Side-chain replacements in a nanobody against a DUF1797 family protein

The target is a DUF1797 family protein from Bacillaceae, or possibly one domain of it. Its binding site runs along a beta strand and takes in nearby loops and part of a helix.

Target sequence: MEFAKIRHLAEELKEVPYIGSDVTHVFKLEDRKLLSLKYSRDLKLFQVTRIEGQIVTDYTQAEQAAAEIQYVLESYSEK

The binder is a nanobody of 123 residues with this starting sequence: EVQLVESGGGVVQPGGSLRLSCAASGFSGSIYSAYWYRQAAGIERELIASIKLSGRIYYVDSVKGRFTISRDNSENTMYLQMNSLRAEDTGLYYCAAERQRRGPLVDSIVFYWGQGTLVTVSS

Co-folded model of the target and the binder:
């Protein structure tokens, strides 16, 4: 999945239609759920969860969250 | 813009009843699941009831038999009938709704929150 598309999904979480809502994007490969992405308005942080192991990493910028997501997805599909 | 607006909160005596309503607007598709949460002072928001698109219903043990979640035929309004109210039911009640879009690489789960309606159970 292209970095620009992932970054757009992250930026979308901050848009007006989502202000009163919590949005989670779940990234998957061959129906296997690998990562989730949400934005915490209270903390003003993007939260990326690696679903295996339940590892959560916080980012202040959409680009940083998108970079991790791209890295993991590319690493997984190279196998 | 999607909005959920709760109403029906108020002050009641123990043993009394209230019916909460949650009006949804701005939805262009179906709601996947509907939820009621409550929050007492100093406590995290607690899920107390839900109804899935399938019709499957959940209640937390503390409200089973006393509260009833429902949804009208349009699925744009959902309700919480609260009977046999107790002091510990006092809190801010939020409705929530979930929509899901499934894609080949990304699923998007959108959880919409209302602003809350206050329920006070006191003598």

Numbering is sequential along each chain and follows no antibody scheme. The nanobody's CDR3 loop and the framework just after it lie alongside target residues Gly20 to Lys28, with target Met1 and Leu9 close by. All structures and binding effects described here are computed predictions, and none is an experimental measurement. Each round compares a variant with the parent sequence, meaning the best design so far.

Round 1 makes the replacements Gly103Trp + Val106Leu + Ser108Leu. Once they are made, the binder is predicted to grip the target more loosely than the parent sequence does. In the parent, the Gly103 backbone hydrogen-bonds to target Lys28, Val106 nestles among target Met1, Leu9, His25 and Phe27, and Ser108 hydrogen-bonds to target His25. The variant cannot be placed reliably on the target, so its contacts are unknown and no single replacement can be blamed.

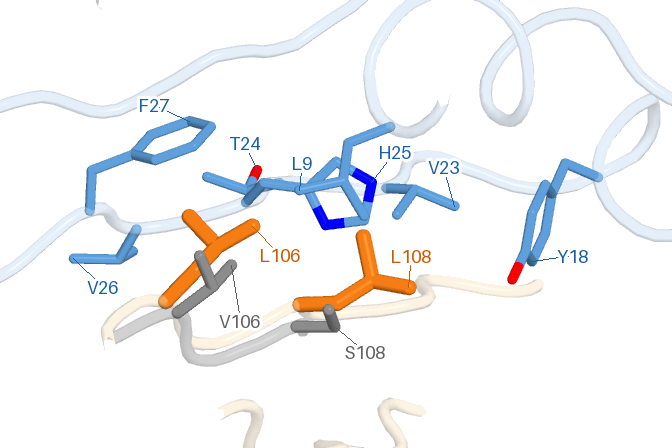
Val106Leu and Ser108Leu overlaid on the earlier pose, with old side chains gray, new ones orange and target residues, including Leu9, His25 and Phe27, blue. Throughout, dashed lines are the polar contacts of just the one model drawn; only those that persist from model to model count as bonds in the text.

In round 2, Leu105Tyr + Ser108Thr is expected to improve binding. Tyr105 does what leucine did, resting against target Met1 and pairing its backbone with that of target Lys28. Thr108 keeps the hydrogen bond to target His25 and now also packs against that residue. Threonine's extra methyl group is a plausible source of the gain, although this round does not separate the two replacements. Both are carried forward.

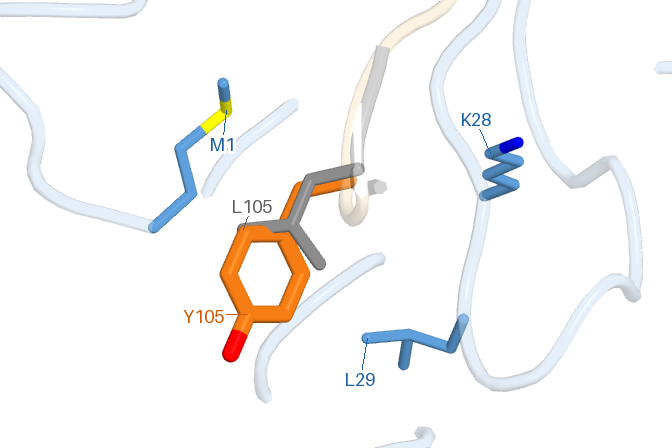
Leu105Tyr beside target Met1, Lys28 and Leu29.

The round 3 mutant, Gly29Leu + Arg101Ile + Phe111Lys, is classified by prediction as affinity-enhancing. Binder positions 29, in CDR1, and 101, in CDR3, have no lasting contact with the target before or after. Lys111 keeps phenylalanine's backbone bond to target Asp22, while Tyr105 loses its contact with target Met1. A positive charge near that aspartate could help, but no salt bridge appears and the contacts leave the gain unexplained. All three replacements join the parent sequence.

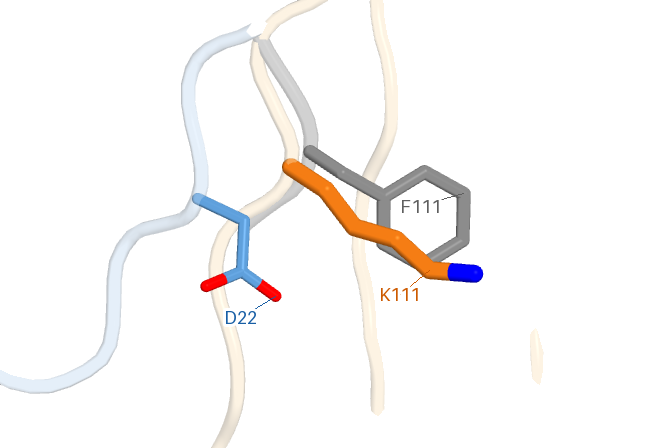
Phe111Lys beside target Asp22.

Round 4 tries Asp107Gly + Ile109Val, and the variant's modelled affinity seems lower than that of the parent sequence. Both positions keep their backbone bonds, to target Val26 and Thr24 respectively. Glycine, however, has no side chain to reproduce the packing and salt bridge between Asp107 and target Lys28. That loss is the likeliest cause, though the smaller side chain at 109 may contribute.

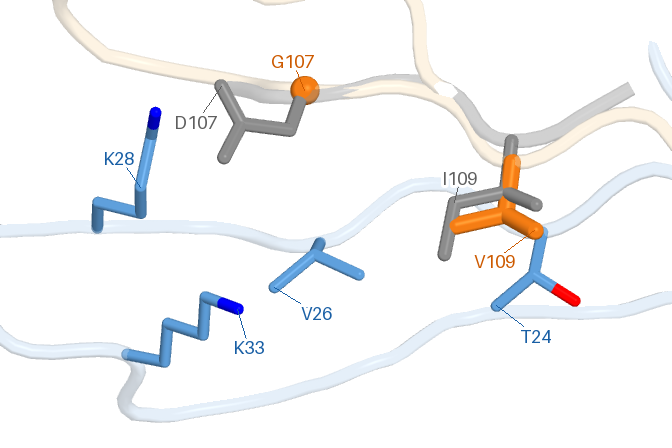
Asp107Gly and Ile109Val with target Thr24, Val26, Lys28 and Lys33.

Once Val110Thr is made in round 5, the binder is predicted to hold the target about as tightly as the parent sequence does. Valine sits against target Val23, whereas the similarly shaped but more polar threonine only grazes target Asp22 and Val23. This small hydrophobic contact apparently contributes little. Val110 stays.

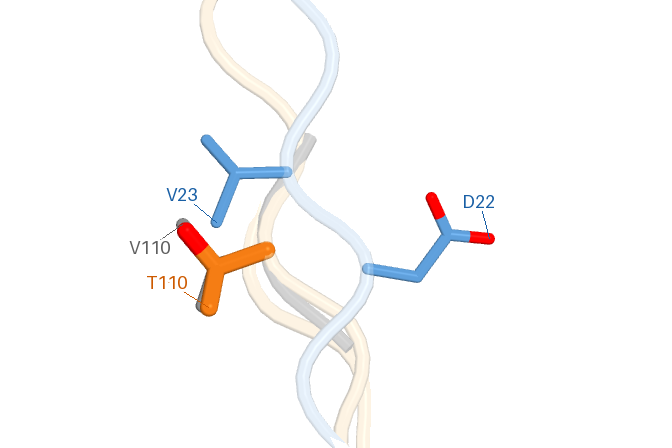
Val110Thr next to target Asp22 and Val23.

In round 6, Tyr112Asn is expected to strengthen binding. The tyrosine lies against target Tyr18 and Ser21, and asparagine trades that packing for a hydrogen bond to Ser21. Binder Val2 also loses contact with target Tyr18. Since this replacement comes alone, it earns the credit, and it suggests that a polar partner for the serine suits this spot better than a large ring does. Asn112 is carried forward.

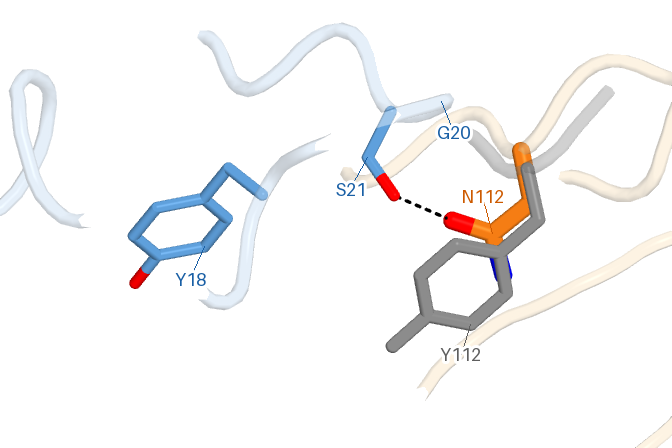
Tyr112Asn with target Tyr18, Gly20 and Ser21.

For round 7 the mutant is Gly103Trp + Val106Trp + Lys111Thr, and its computed classification is strongly affinity-reducing. The binder shifts on the target. Trp103 leans on target Lys5 and Leu9 in place of glycine's bond to Lys28. Trp106 keeps only Phe27 of valine's target partners and reaches Leu73, while the backbone at 111 switches from target Asp22 to Thr24. Binder Val110 leaves target Val23, and binder Glu1 meets target Ile19. The combination seems to push the paired strands out of register.

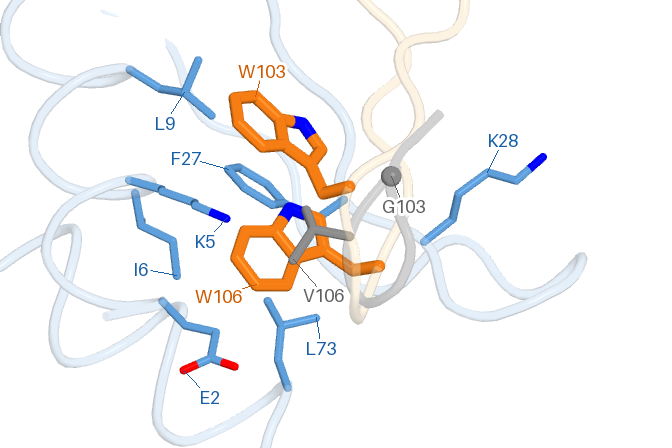
Val106Trp and Gly103Trp, with the old binder overlaid on the new pose, near target Lys5, Leu9, Phe27, Lys28 and Leu73.

Round 8 brings Ala34Pro + Ser54Asn, whose predicted affinity appears about the same as the parent's. These positions, in CDR1 and CDR2, make no persistent target contact in either form, which fits the outcome. Binder Val2 regains its contact with target Tyr18 without evident benefit. Neither replacement is kept.

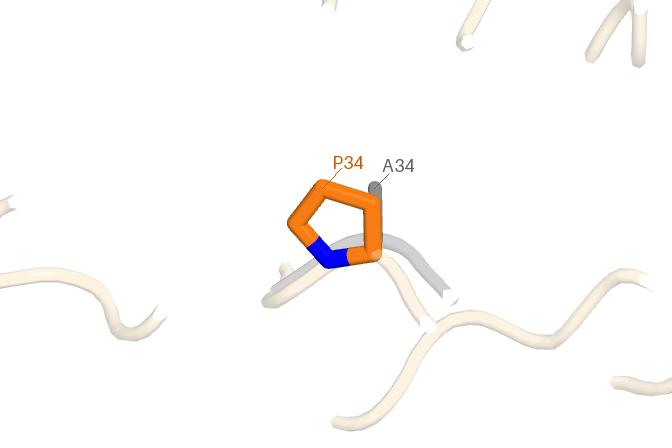
Ala34Pro, with no target residue near enough to draw.

With Val106Tyr in place in round 9, the modelled grip is about as tight as that of the parent sequence. Tyrosine touches the same target residues as valine: Met1, Leu9, His25 and Phe27. This largely hydrophobic patch seems to have room for a ring without rewarding it, and Val106 remains.

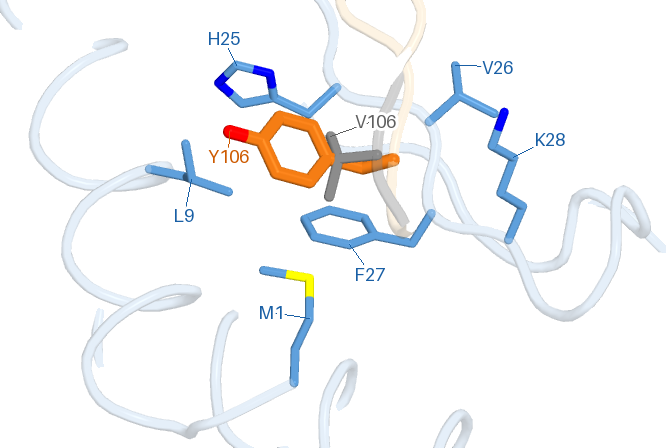
Val106Tyr among target Met1, Leu9, His25 and Phe27.

In round 10, Tyr105Trp + Asp107Tyr is expected to weaken binding. Both backbone bonds survive, and Trp105 picks up a contact with target Met1 as binder Val106 loses one. Tyr107 spreads over target Val26, Lys28 and Lys33 and hydrogen-bonds to Lys33, but it cannot form aspartate's salt bridge with Lys28. Together with round 4, this suggests that the charge pair is worth more than added contact surface.

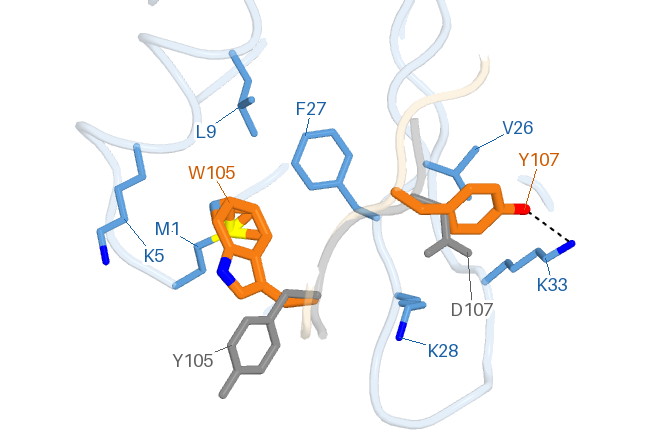
Asp107Tyr and Tyr105Trp with target Met1, Val26, Lys28 and Lys33.

The round 11 mutant, Thr108His + Val110Met, is predicted to fall in the affinity-reducing class. Like threonine, His108 both hydrogen-bonds to target His25 and lies against it. Met110 only brushes target Asp22 and Val23, where valine sat firmly on Val23. A similar loss was harmless in round 5, so the contacts offer no clear explanation, though the larger side chains may fit less comfortably.

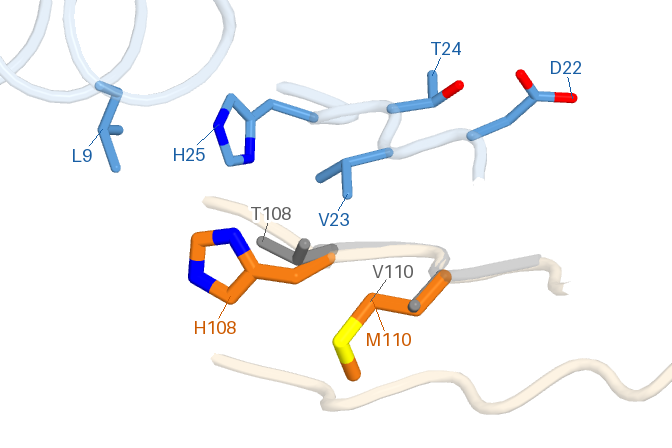
Thr108His and Val110Met along target Asp22, Val23, Thr24 and His25.

Round 12 tests Gly103Glu + Tyr105Trp + Asn112His, and computed affinity seemingly matches that of the parent sequence. Positions 103 and 105 keep their backbone bonds to target Lys28, and histidine takes over asparagine's hydrogen bond to target Ser21. Trp105 adds a contact with target Met1, as does binder Val2 with target Tyr18. The preserved hydrogen bonds may explain why so little changes. The parent sequence stands.

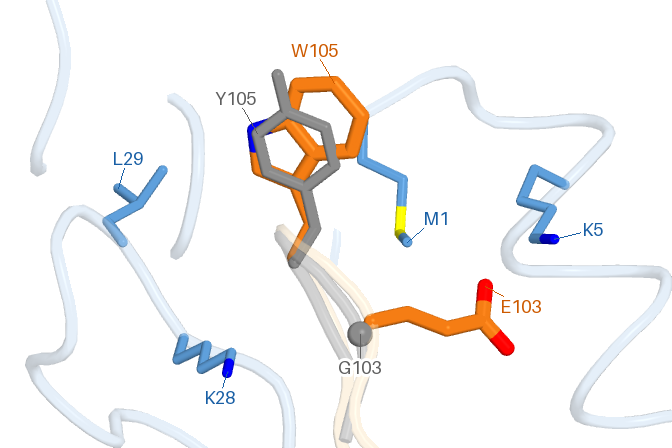
Tyr105Trp and Gly103Glu near target Met1, Lys5, Lys28 and Leu29.

Once Val106Thr + Thr108Tyr + Lys111Asn is introduced in round 13, the binder is predicted to grip far more loosely than the parent does. Thr106 touches target Met1, Val26 and Phe27 but lacks valine's contacts with Leu9 and His25. Tyr108 lies on target Val23 and His25 without threonine's hydrogen bond, and binder Val110 loses its hold on Val23. Asn111 keeps the backbone bond to target Asp22. A new salt bridge from binder Arg102 to target Asp31 and packing of binder Ile109 on target Val26 do not compensate. The losses at 106 and 108 are plausible causes, though neither is isolated.

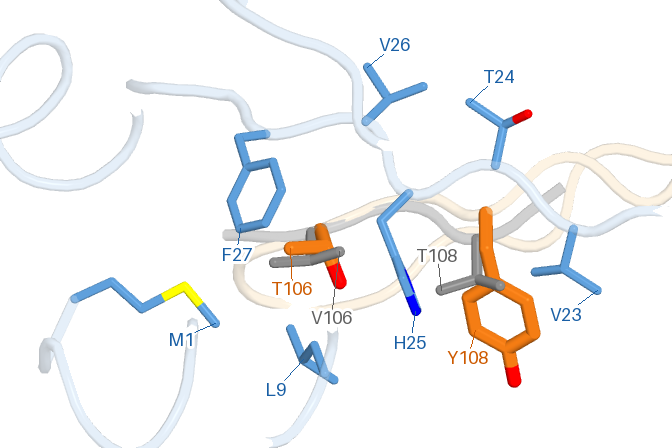
Val106Thr and Thr108Tyr with target Met1, Leu9, Val23, His25 and Phe27.

In round 14, Tyr105Ala + Val106Trp is expected to leave binding much as it is. Alanine keeps the backbone bond to target Lys28, and Trp106 retains all of valine's partners while adding target Lys5. Unless the two effects cancel, the ring at 105 is dispensable and 106 tolerates bulk. Trp106 alone is therefore unlikely to explain round 7. Neither replacement is adopted.

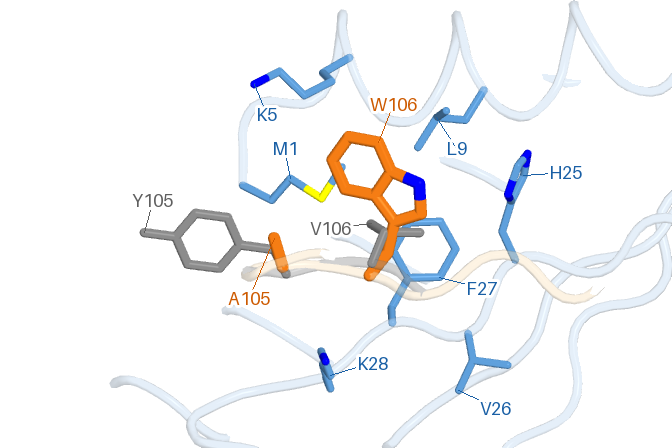
Val106Trp and Tyr105Ala with target Met1, Lys5, Leu9, His25, Phe27 and Lys28.

The mutant in round 15 is Pro104Tyr, and its predicted classification is affinity-neutral. Proline and tyrosine both make only glancing contact with target Lys28, so the side chain probably has little to do here. Binder Val2 again meets target Tyr18. Pro104 is retained.

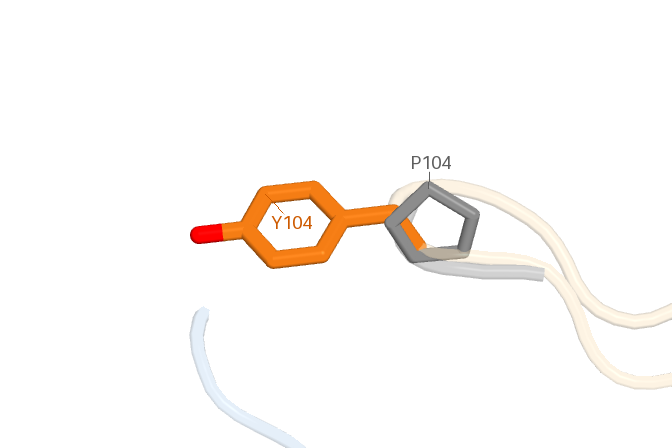
Pro104Tyr, with no target residue within drawing distance.

Round 16 makes Thr108Ser, and modelled affinity appears lower than that of the parent sequence. Serine keeps the hydrogen bond to target His25 but loses the packing against it. This reversal isolates threonine's methyl group and supports the inference that Ser108Thr contributed to the gain in round 2.

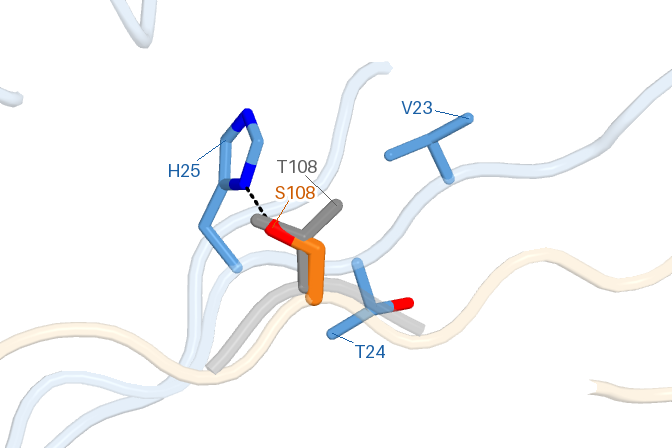
Thr108Ser beside target Val23, Thr24 and His25.

After Pro104Ile in round 17, the binder is predicted to hold on about as tightly as the parent does. Isoleucine, like proline, scarcely reaches target Lys28, so its hydrophobic side chain presumably finds nothing to bury itself against. The parent sequence is unchanged.

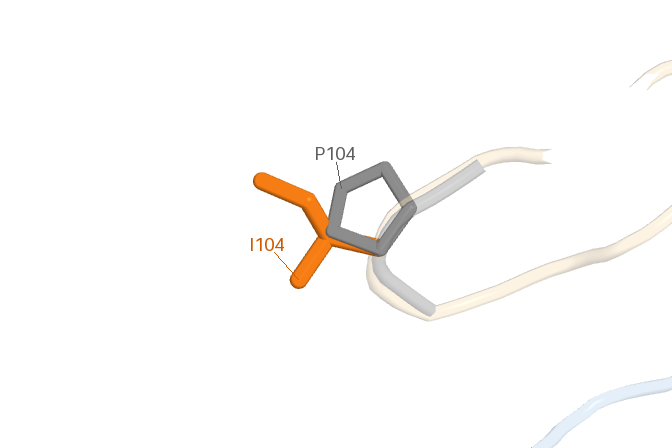
Pro104Ile, with no target residue close enough to show.

The best design overall carries Gly29Leu + Arg101Ile + Leu105Tyr + Ser108Thr + Phe111Lys + Tyr112Asn. It is predicted to bind far better than the starting design, and its interface is modelled with confidence.

Its sequence: EVQLVESGGGVVQPGGSLRLSCAASGFSLSIYSAYWYRQAAGIERELIASIKLSGRIYYVDSVKGRFTISRDNSENTMYLQMNSLRAEDTGLYYCAAERQIRGPYVDTIVKNWGQGTLVTVSS

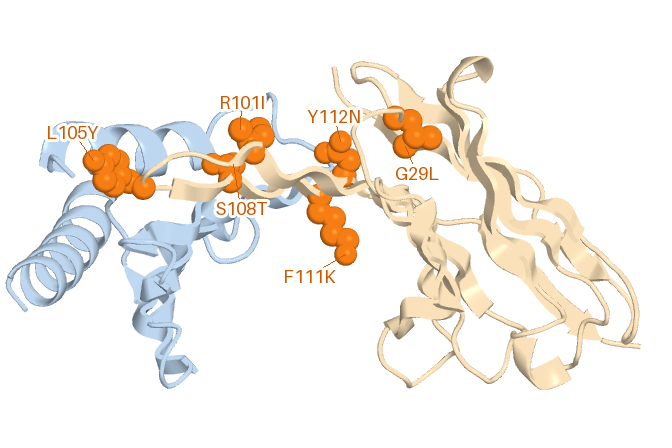
The whole final complex, with the target pale blue, the binder pale orange and side chains that differ from the start as orange spheres.

Against this target, the predictions favor a binder that pairs with the exposed strand backbone to backbone. Binder positions 105, 107, 109, 111 and 113 bond in turn to target Lys28, Val26, Thr24, Asp22 and Gly20, and Trp113 adds a hydrogen bond to target Asp22. The clearest side-chain preferences are threonine at 108, which both bonds to and packs against target His25, and a compact hydrogen-bonding residue such as asparagine at 112, facing target Ser21. Aspartate at 107, opposite target Lys28, also appears important, although it is never replaced alone.

At binder position 106, the predictions accept valine or an aromatic side chain covering target Met1, Leu9, His25 and Phe27. Positions 104 and 105 look permissive, and 110 takes valine or threonine, while binder Leu29, Ile101 and Lys111 are supported only as a group. The predictions argue against removing the charge at 107 or the methyl group at 108. More tentatively, because these come only in combinations, they disfavor bulky residues at 108, a small polar residue at 106 and tryptophan at 103.